# Antibody edits at a helix and strand surface of a ParB/sulfiredoxin domain

A single helical histidine marks the site, alongside leucines, strand prolines and valines, and a few lysines. The target was a ParB/Sulfiredoxin domain-containing protein from Cyanobacteriota, and the binder was an antibody Fv. Every structure and outcome here was computed, with no affinity measurement behind it.

Target sequence: MDIETVPVKMSDIRIPKRSELNELKIRALENSPNSLSSLLHDKKEPIVLYRGTRPYEICNGRHRIYLAAQQGIKVIPAGFN

Starting design: VH: QVQLQQSGPRLVRPSQTLSLTCAISGDSVSKRLVSWSWIRQSPSRGLEWLGRTGYSSWVENKYAVSVESRITVNPDTSRNQFTLQLNSVTPEDTALYYCARSGEGSVFYDYFLYWGQGTLVTVSS VL: QSALTQPASVSGSPGQSITISCTGTSSDVKRLYVVHWYQQHPDKAPKVLLYESDERASGVSSRFSGSKSGNTASLTISGLQAEDQADYHCQSYDSDYNTVFGGGTKLTVL

Predicted starting complex, target first:
Amino acid sequence: MDIETVPVKMSDIRIPKRSELNELKIRALENSPNSLSSLLHDKKEPIVLYRGTRPYEICNGRHRIYLAAQQGIKVIPAGFN
Amino acid sequence: QVQLQQSGPRLVRPSQTLSLTCAISGDSVSKRLVSWSWIRQSPSRGLEWLGRTGYSSWVENKYAVSVESRITVNPDTSRNQFTLQLNSVTPEDTALYYCARSGEGSVFYDYFLYWGQGTLVTVSS
Amino acid sequence: QSALTQPASVSGSPGQSITISCTGTSSDVKRLYVVHWYQQHPDKAPKVLLYESDERASGVSSRFSGSKSGNTASLTISGLQAEDQADYHCQSYDSDYNTVFGGGTKLTVL
């Protein structure tokens, strides 16, 4: 499935709190052999946001976006559903 | 005030390795959420991004397809600098070489905020 | 054969407005989602002018503005001045997020 990604400001996304997330998935990402940056722009598993008004809700990639926010990144590639 | 000071040879023979150094003052090569790039400029090709080293340990290095088999960009934290190694050069690698630091927080969409003074490198017999 | 096409030159008189275009011309650069613009005076390194399509870098005059639509971005310089005479470069990204530059535009102020 080819979802076109565009730059999206992190400030336009509703960032989940850690309490909303699956701890096992967070630990798996933190221990991944792949860098977080490579996971954020993985064309096979793109970040996907729901269409709507800002702040956008996350359709796919909640855990990756949480970790990216912790790193202080300001813009990510994301598609819209 | 961030400053980038370049050094390296002005003449390199075909088939040799071009090595350039970019010394950093007013900043750290290990600064989070910036990248350190090499960009070259020639009359026939204009500006050409070559590659970068990176945003903290979670960000991978990246190289332009046209040179990826021949290029390495490395940070050197002990000397607060980063380097370009371009192997197997030809006269087509003759250009004005710049080092540059990105703006902050733009890991995927880098723009180049600080530039070195430029080093004109001629590849010739 | 840049993936981004710019006019080779443009000219204008002091006080006029001019526009420099930057167009994605390859299958890898069909839509310009992010564009950066650089000004380069002779014998100097490029200097970022606009980033993220329309954000002015620190110290850049409001006479410089940017826009984009589809596969084309534009830099507009209003109230043209002699010191605006320079080369102008656009920058975007291919489908793998590699940096690409336009071929550059020489602006002459008559």

H: and L: mark the binder's heavy and light chains, each numbered sequentially, and unprefixed residues belong to the target. Each variant was made from, and compared with, the best design so far, called the template.

## H:R32K and H:Y109H

Combining H:R32K with H:Y109H gave a far poorer predicted binder. In the template, H:R32 of CDR-H1 hydrogen-bonded to Q71, including its backbone, while H:Y109 of CDR-H3 lay against P7, V75 and P77. Lysine offers fewer bonding geometries than arginine, and histidine less nonpolar surface than tyrosine. The variant could not be placed reliably, and neither edit could be blamed alone.

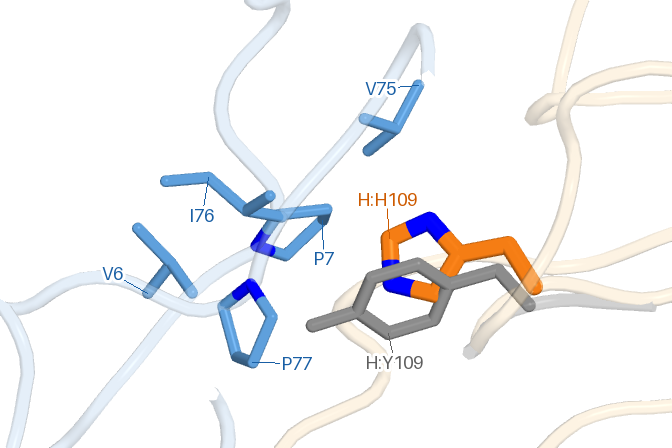
H:Y109H laid onto the earlier pose, with the old side chain gray, the new one orange and target residues V6, P7, V75, I76 and P77 blue. In every panel, a dashed line is a polar contact in that particular model; some don't hold up in repeat predictions, and the text doesn't count them.

## H:Y55V and L:V34L

The variant with H:Y55V and L:V34L greatly outperformed the template in silico and replaced it. In CDR-L1, L:V34 had reached only P7, whereas the longer leucine also met K9 and V75. Neither residue at H:55, in CDR-H2, kept a steady target contact.

Elsewhere, H:Y109 gained I76 and L:E52 gained K9, while H:L33 left I73 and hydrogen bonds from H:W58 to Q71 and L:Y33 to E4 disappeared. Fuller coverage of the strands plausibly explains the gain, although the edits were never separated.

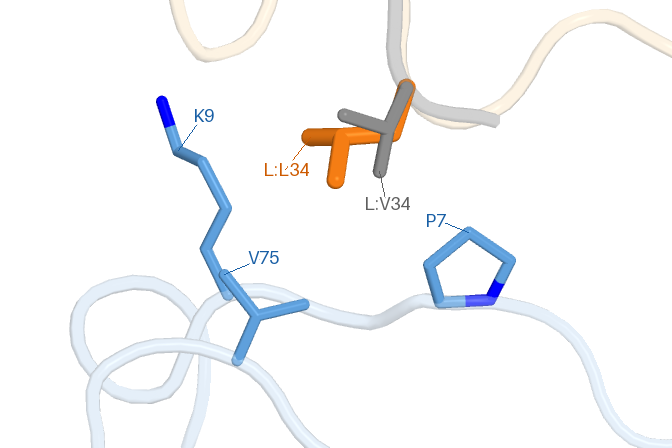
L:V34L beside P7, K9 and V75, with the old binder laid onto the new pose.

## H:W58S and H:G105W

Together, H:W58S and H:G105W were predicted to be severely damaging. H:W58 of CDR-H2 had covered L36, S37, L40, Q71 and I73, with a backbone hydrogen bond to S37. H:G105 had bonded backbone to backbone with K74. No dependable pose emerged for the variant. Serine may have uncovered the helical patch, tryptophan may have crowded the close backbone approach, or both.

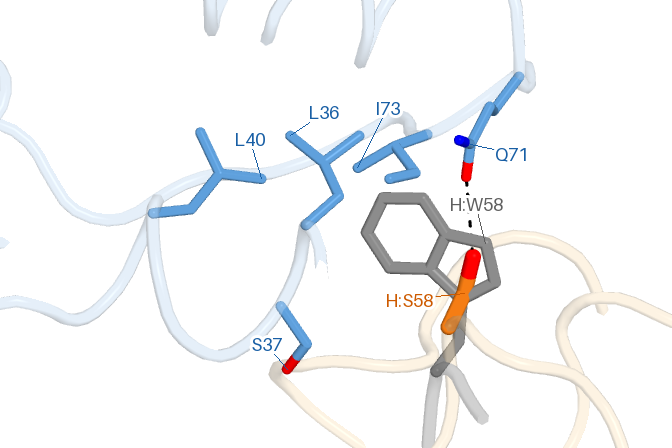
H:W58S with L36, S37, L40, Q71 and I73.

## H:F108M

H:F108M was expected to make a weaker binder. This CDR-H3 phenylalanine spanned helix, loop and strand, touching S37, L40, H41, I73, I76 and P77. Methionine retained only H41 and P77, suggesting that a slender, flexible chain could not replace the broad ring.

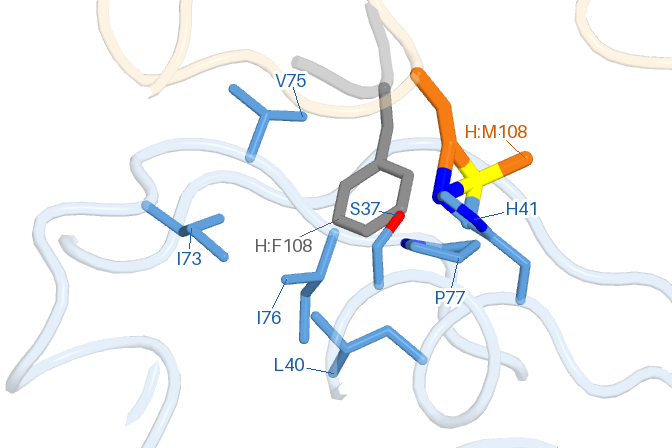
H:F108M among S37, L40, H41, I73, I76 and P77.

## H:F108I and L:Y33V

The pairing of H:F108I and L:Y33V underperformed in silico. Isoleucine held only L40, H41 and P77, and valine gave up the tyrosine's contacts with V6 and P7. H:E60 picked up S38, but H:W58 lost its packing against S37 and L:L34 left K9. Both branched replacements probably lacked the reach of the rings, though their shares of the loss remained unknown.

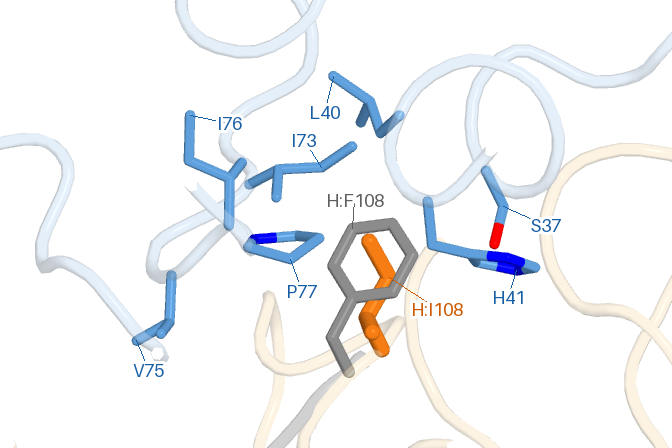
H:F108I with S37, L40, H41, I73, I76 and P77.

## L:Y97F

L:Y97F was predicted to be deleterious. The CDR-L3 tyrosine had hydrogen-bonded to T5 and rested against H41 and P77. Phenylalanine kept only P77, and L:L34 also lost K9. Since the edit removed just a hydroxyl, a polar partner for T5 appeared to matter.

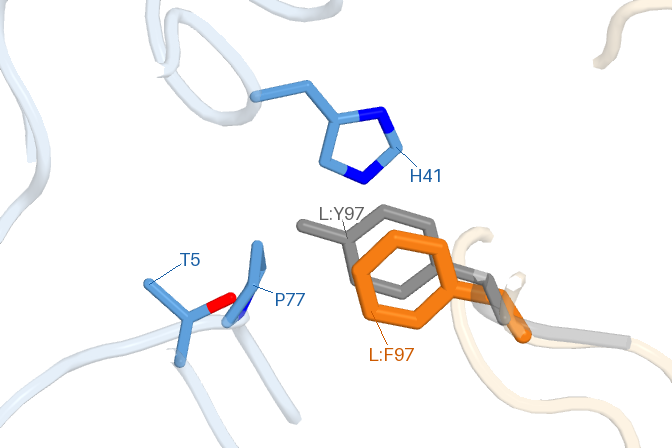
L:Y97F near T5, H41 and P77.

## H:F108R

With H:F108R, the design was a poorer predicted binder. Arginine retained only H41 from the ring's contacts. H:L33 regained I73, but H:Y109 lost I76 and P77, and L:Y97 lost its bond to T5. A charged group probably suited this largely nonpolar patch poorly and disturbed its neighbours.

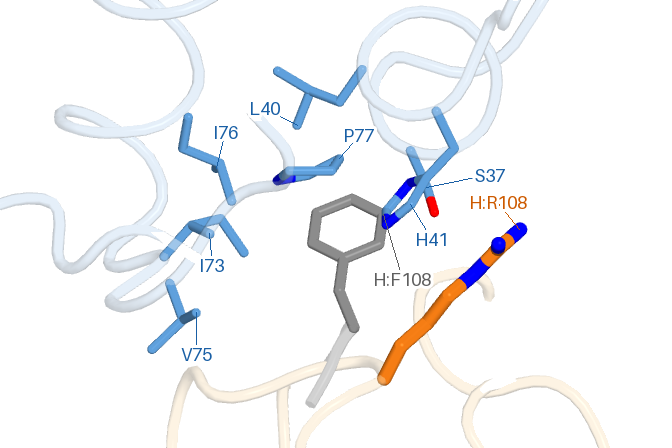
H:F108R beside S37, L40, H41, I73, I76 and P77.

## H:G54A and L:L34F

A weaker binder was expected from H:G54A with L:L34F. Position H:54 had no lasting target contact in either form, and phenylalanine met P7, K9 and V75 just as leucine had. The contacts did not explain the decline or show which edit caused it.

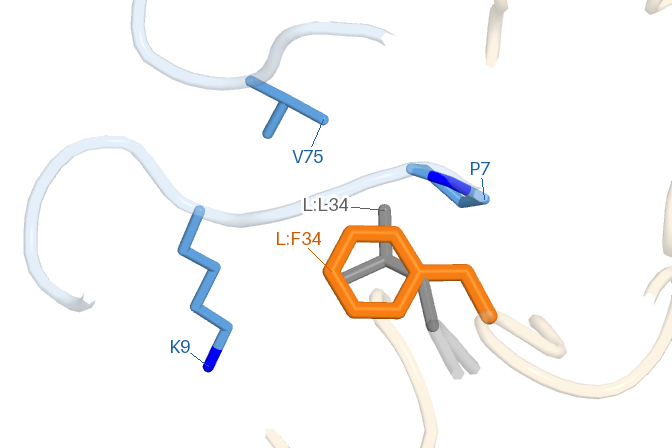
L:L34F against P7, K9 and V75.

## L:D54Y

L:D54Y was predicted to be neutral and was not kept. The CDR-L2 aspartate had only grazed K9, and tyrosine found no steady partner. This acidic group apparently contributed little despite the nearby lysine.

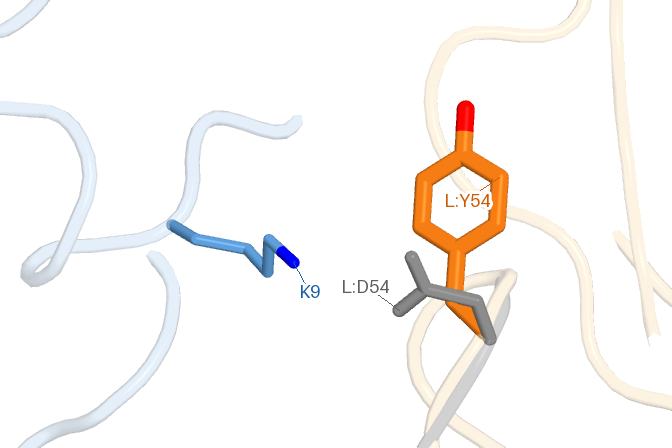
L:D54Y with K9.

## H:S106N

H:S106N was predicted to be beneficial and entered the template. Serine had made no persistent target contact, while the longer asparagine brushed K74 and V75, next to the backbone bond from H:G105. Meanwhile, H:F108 lost P77. Such faint new contacts did not clearly account for the improvement.

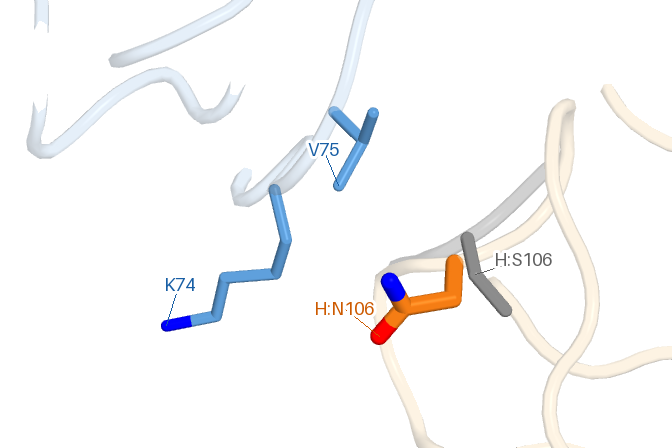
H:S106N next to K74 and V75.

## H:Y109M

The H:Y109M variant underperformed the new template in silico. Methionine preserved contact with P7, V75 and I76 but lost P77, and a salt bridge between L:E55 and K9 disappeared. L:Y97 gained packing with V6 and bonds to the backbones of T5 and V6, without making up the difference. A flat aromatic face may suit these prolines better than a flexible chain.

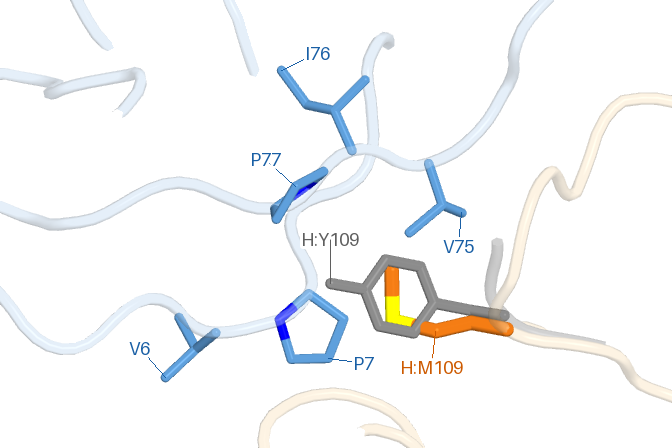
H:Y109M beside V6, P7, V75, I76 and P77.

## L:Y93L

L:Y93L produced a much poorer predicted binder. The CDR-L3 tyrosine had no steady target contact, whereas leucine touched P7. However, H:Y109 lost P7 and I76, and H:F108 lost I73 while regaining P77. L:Y97 added packing and a hydrogen bond at V6. The tyrosine may have braced the CDR-H3 aromatics from within the antibody, a role that direct contacts would miss.

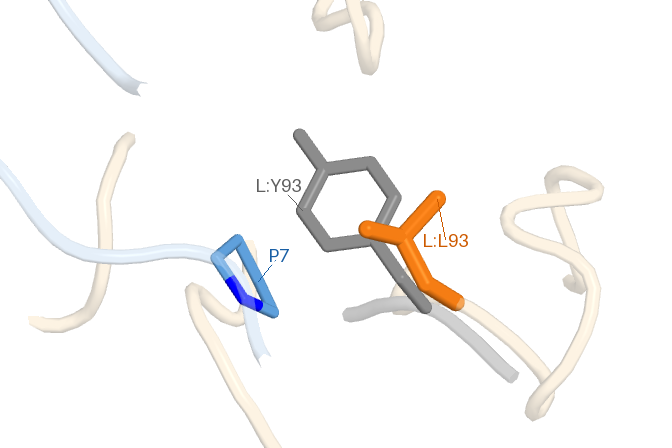
L:Y93L near P7.

## L:Y97H

L:Y97H was predicted to be advantageous and was carried forward. In this template, tyrosine offered only a hydrogen bond to T5. Histidine kept that bond, added one to the T5 backbone and nestled against the residue. H:W58 also recovered L40 and its backbone bond to S37, and H:F108 recovered P77, although the L:E55 salt bridge to K9 was lost. A compact ring able to donate and accept hydrogen bonds plausibly suited T5, consistent with the setback from phenylalanine.

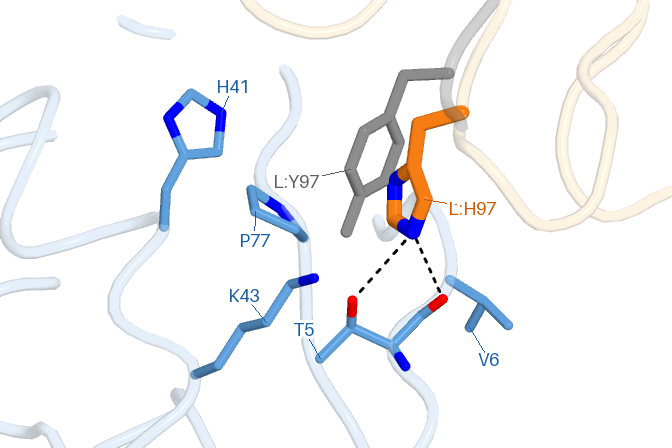
L:Y97H with T5, V6, H41, K43 and P77.

## L:E52L

L:E52L was predicted to be tolerated, with no gain, so the template stood. Glutamate and leucine both leaned on K9, suggesting that this CDR-L2 contact depended little on charge.

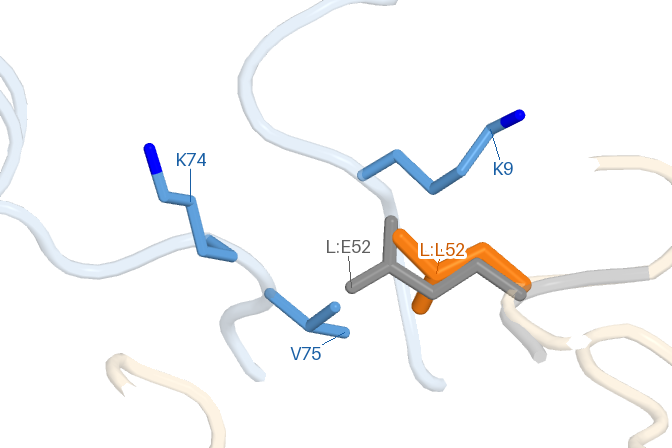
L:E52L near K9, K74 and V75.

## L:R31Y

The L:R31Y variant roughly matched the template in silico and was set aside. Neither side chain engaged the target consistently, so this CDR-L1 position appeared peripheral.

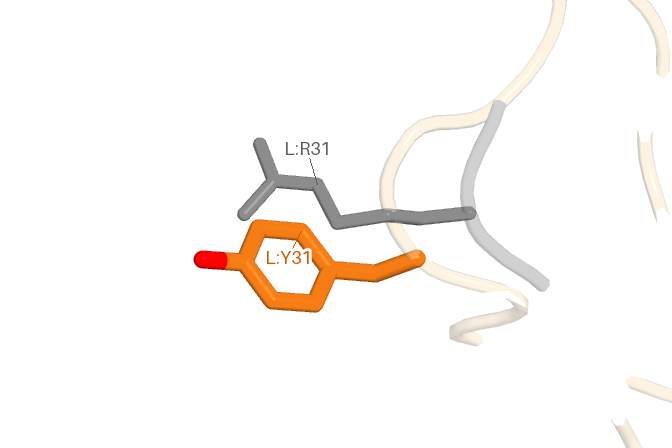
L:R31Y, with no target residue close enough to draw.

## H:N106R

Predicted binding was essentially unchanged by H:N106R, and asparagine stayed. Arginine lay against K74, replacing light touches on K74 and V75. Any benefit from firmer contact may have been offset by bringing two positive charges together.

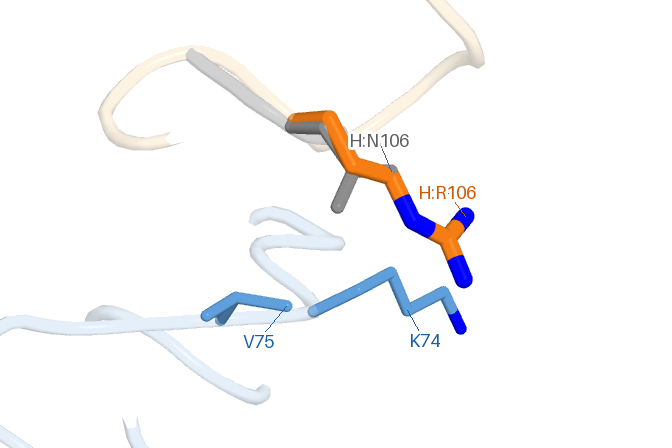
H:N106R beside K74 and V75.

## The final design

The best design carried H:Y55V, H:S106N, L:V34L and L:Y97H. It was a far better predicted binder than the start, with a confidently modelled interface.

Final design: VH: QVQLQQSGPRLVRPSQTLSLTCAISGDSVSKRLVSWSWIRQSPSRGLEWLGRTGVSSWVENKYAVSVESRITVNPDTSRNQFTLQLNSVTPEDTALYYCARSGEGNVFYDYFLYWGQGTLVTVSS VL: QSALTQPASVSGSPGQSITISCTGTSSDVKRLYLVHWYQQHPDKAPKVLLYESDERASGVSSRFSGSKSGNTASLTISGLQAEDQADYHCQSYDSDHNTVFGGGTKLTVL

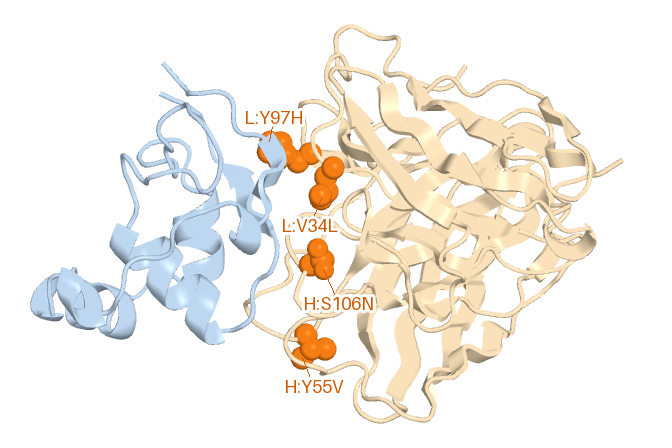
The whole final complex, with the target pale blue, the binder pale orange and side chains that differ from the start as orange spheres.

## What this target wants

The predictions favored an aromatic core: H:F108 bridging L40 and H41 to I73, I76 and P77, and H:Y109 covering P7 and V75 through P77. H:W58 on the helical leucines, H:G105 at the K74 backbone, H:R32 at Q71 and L:Y33 on V6 and P7 also carried contacts, though each was edited only in a pair.

Around that core, they favored a hydrogen-bonding ring at L:97 facing T5, with histidine the best tried. Leucine at L:34 covered P7, K9 and V75, but its predicted benefit was never separated from H:Y55V. At H:106, asparagine was preferred to serine, and arginine did about as well as asparagine. L:31, L:52 and L:54 each accepted a very different side chain without gain.

The predictions argued against replacing the CDR-H3 rings with flexible or charged chains, removing the polar group at L:97, or shrinking L:Y93, which appeared to support the interface without steadily touching the target.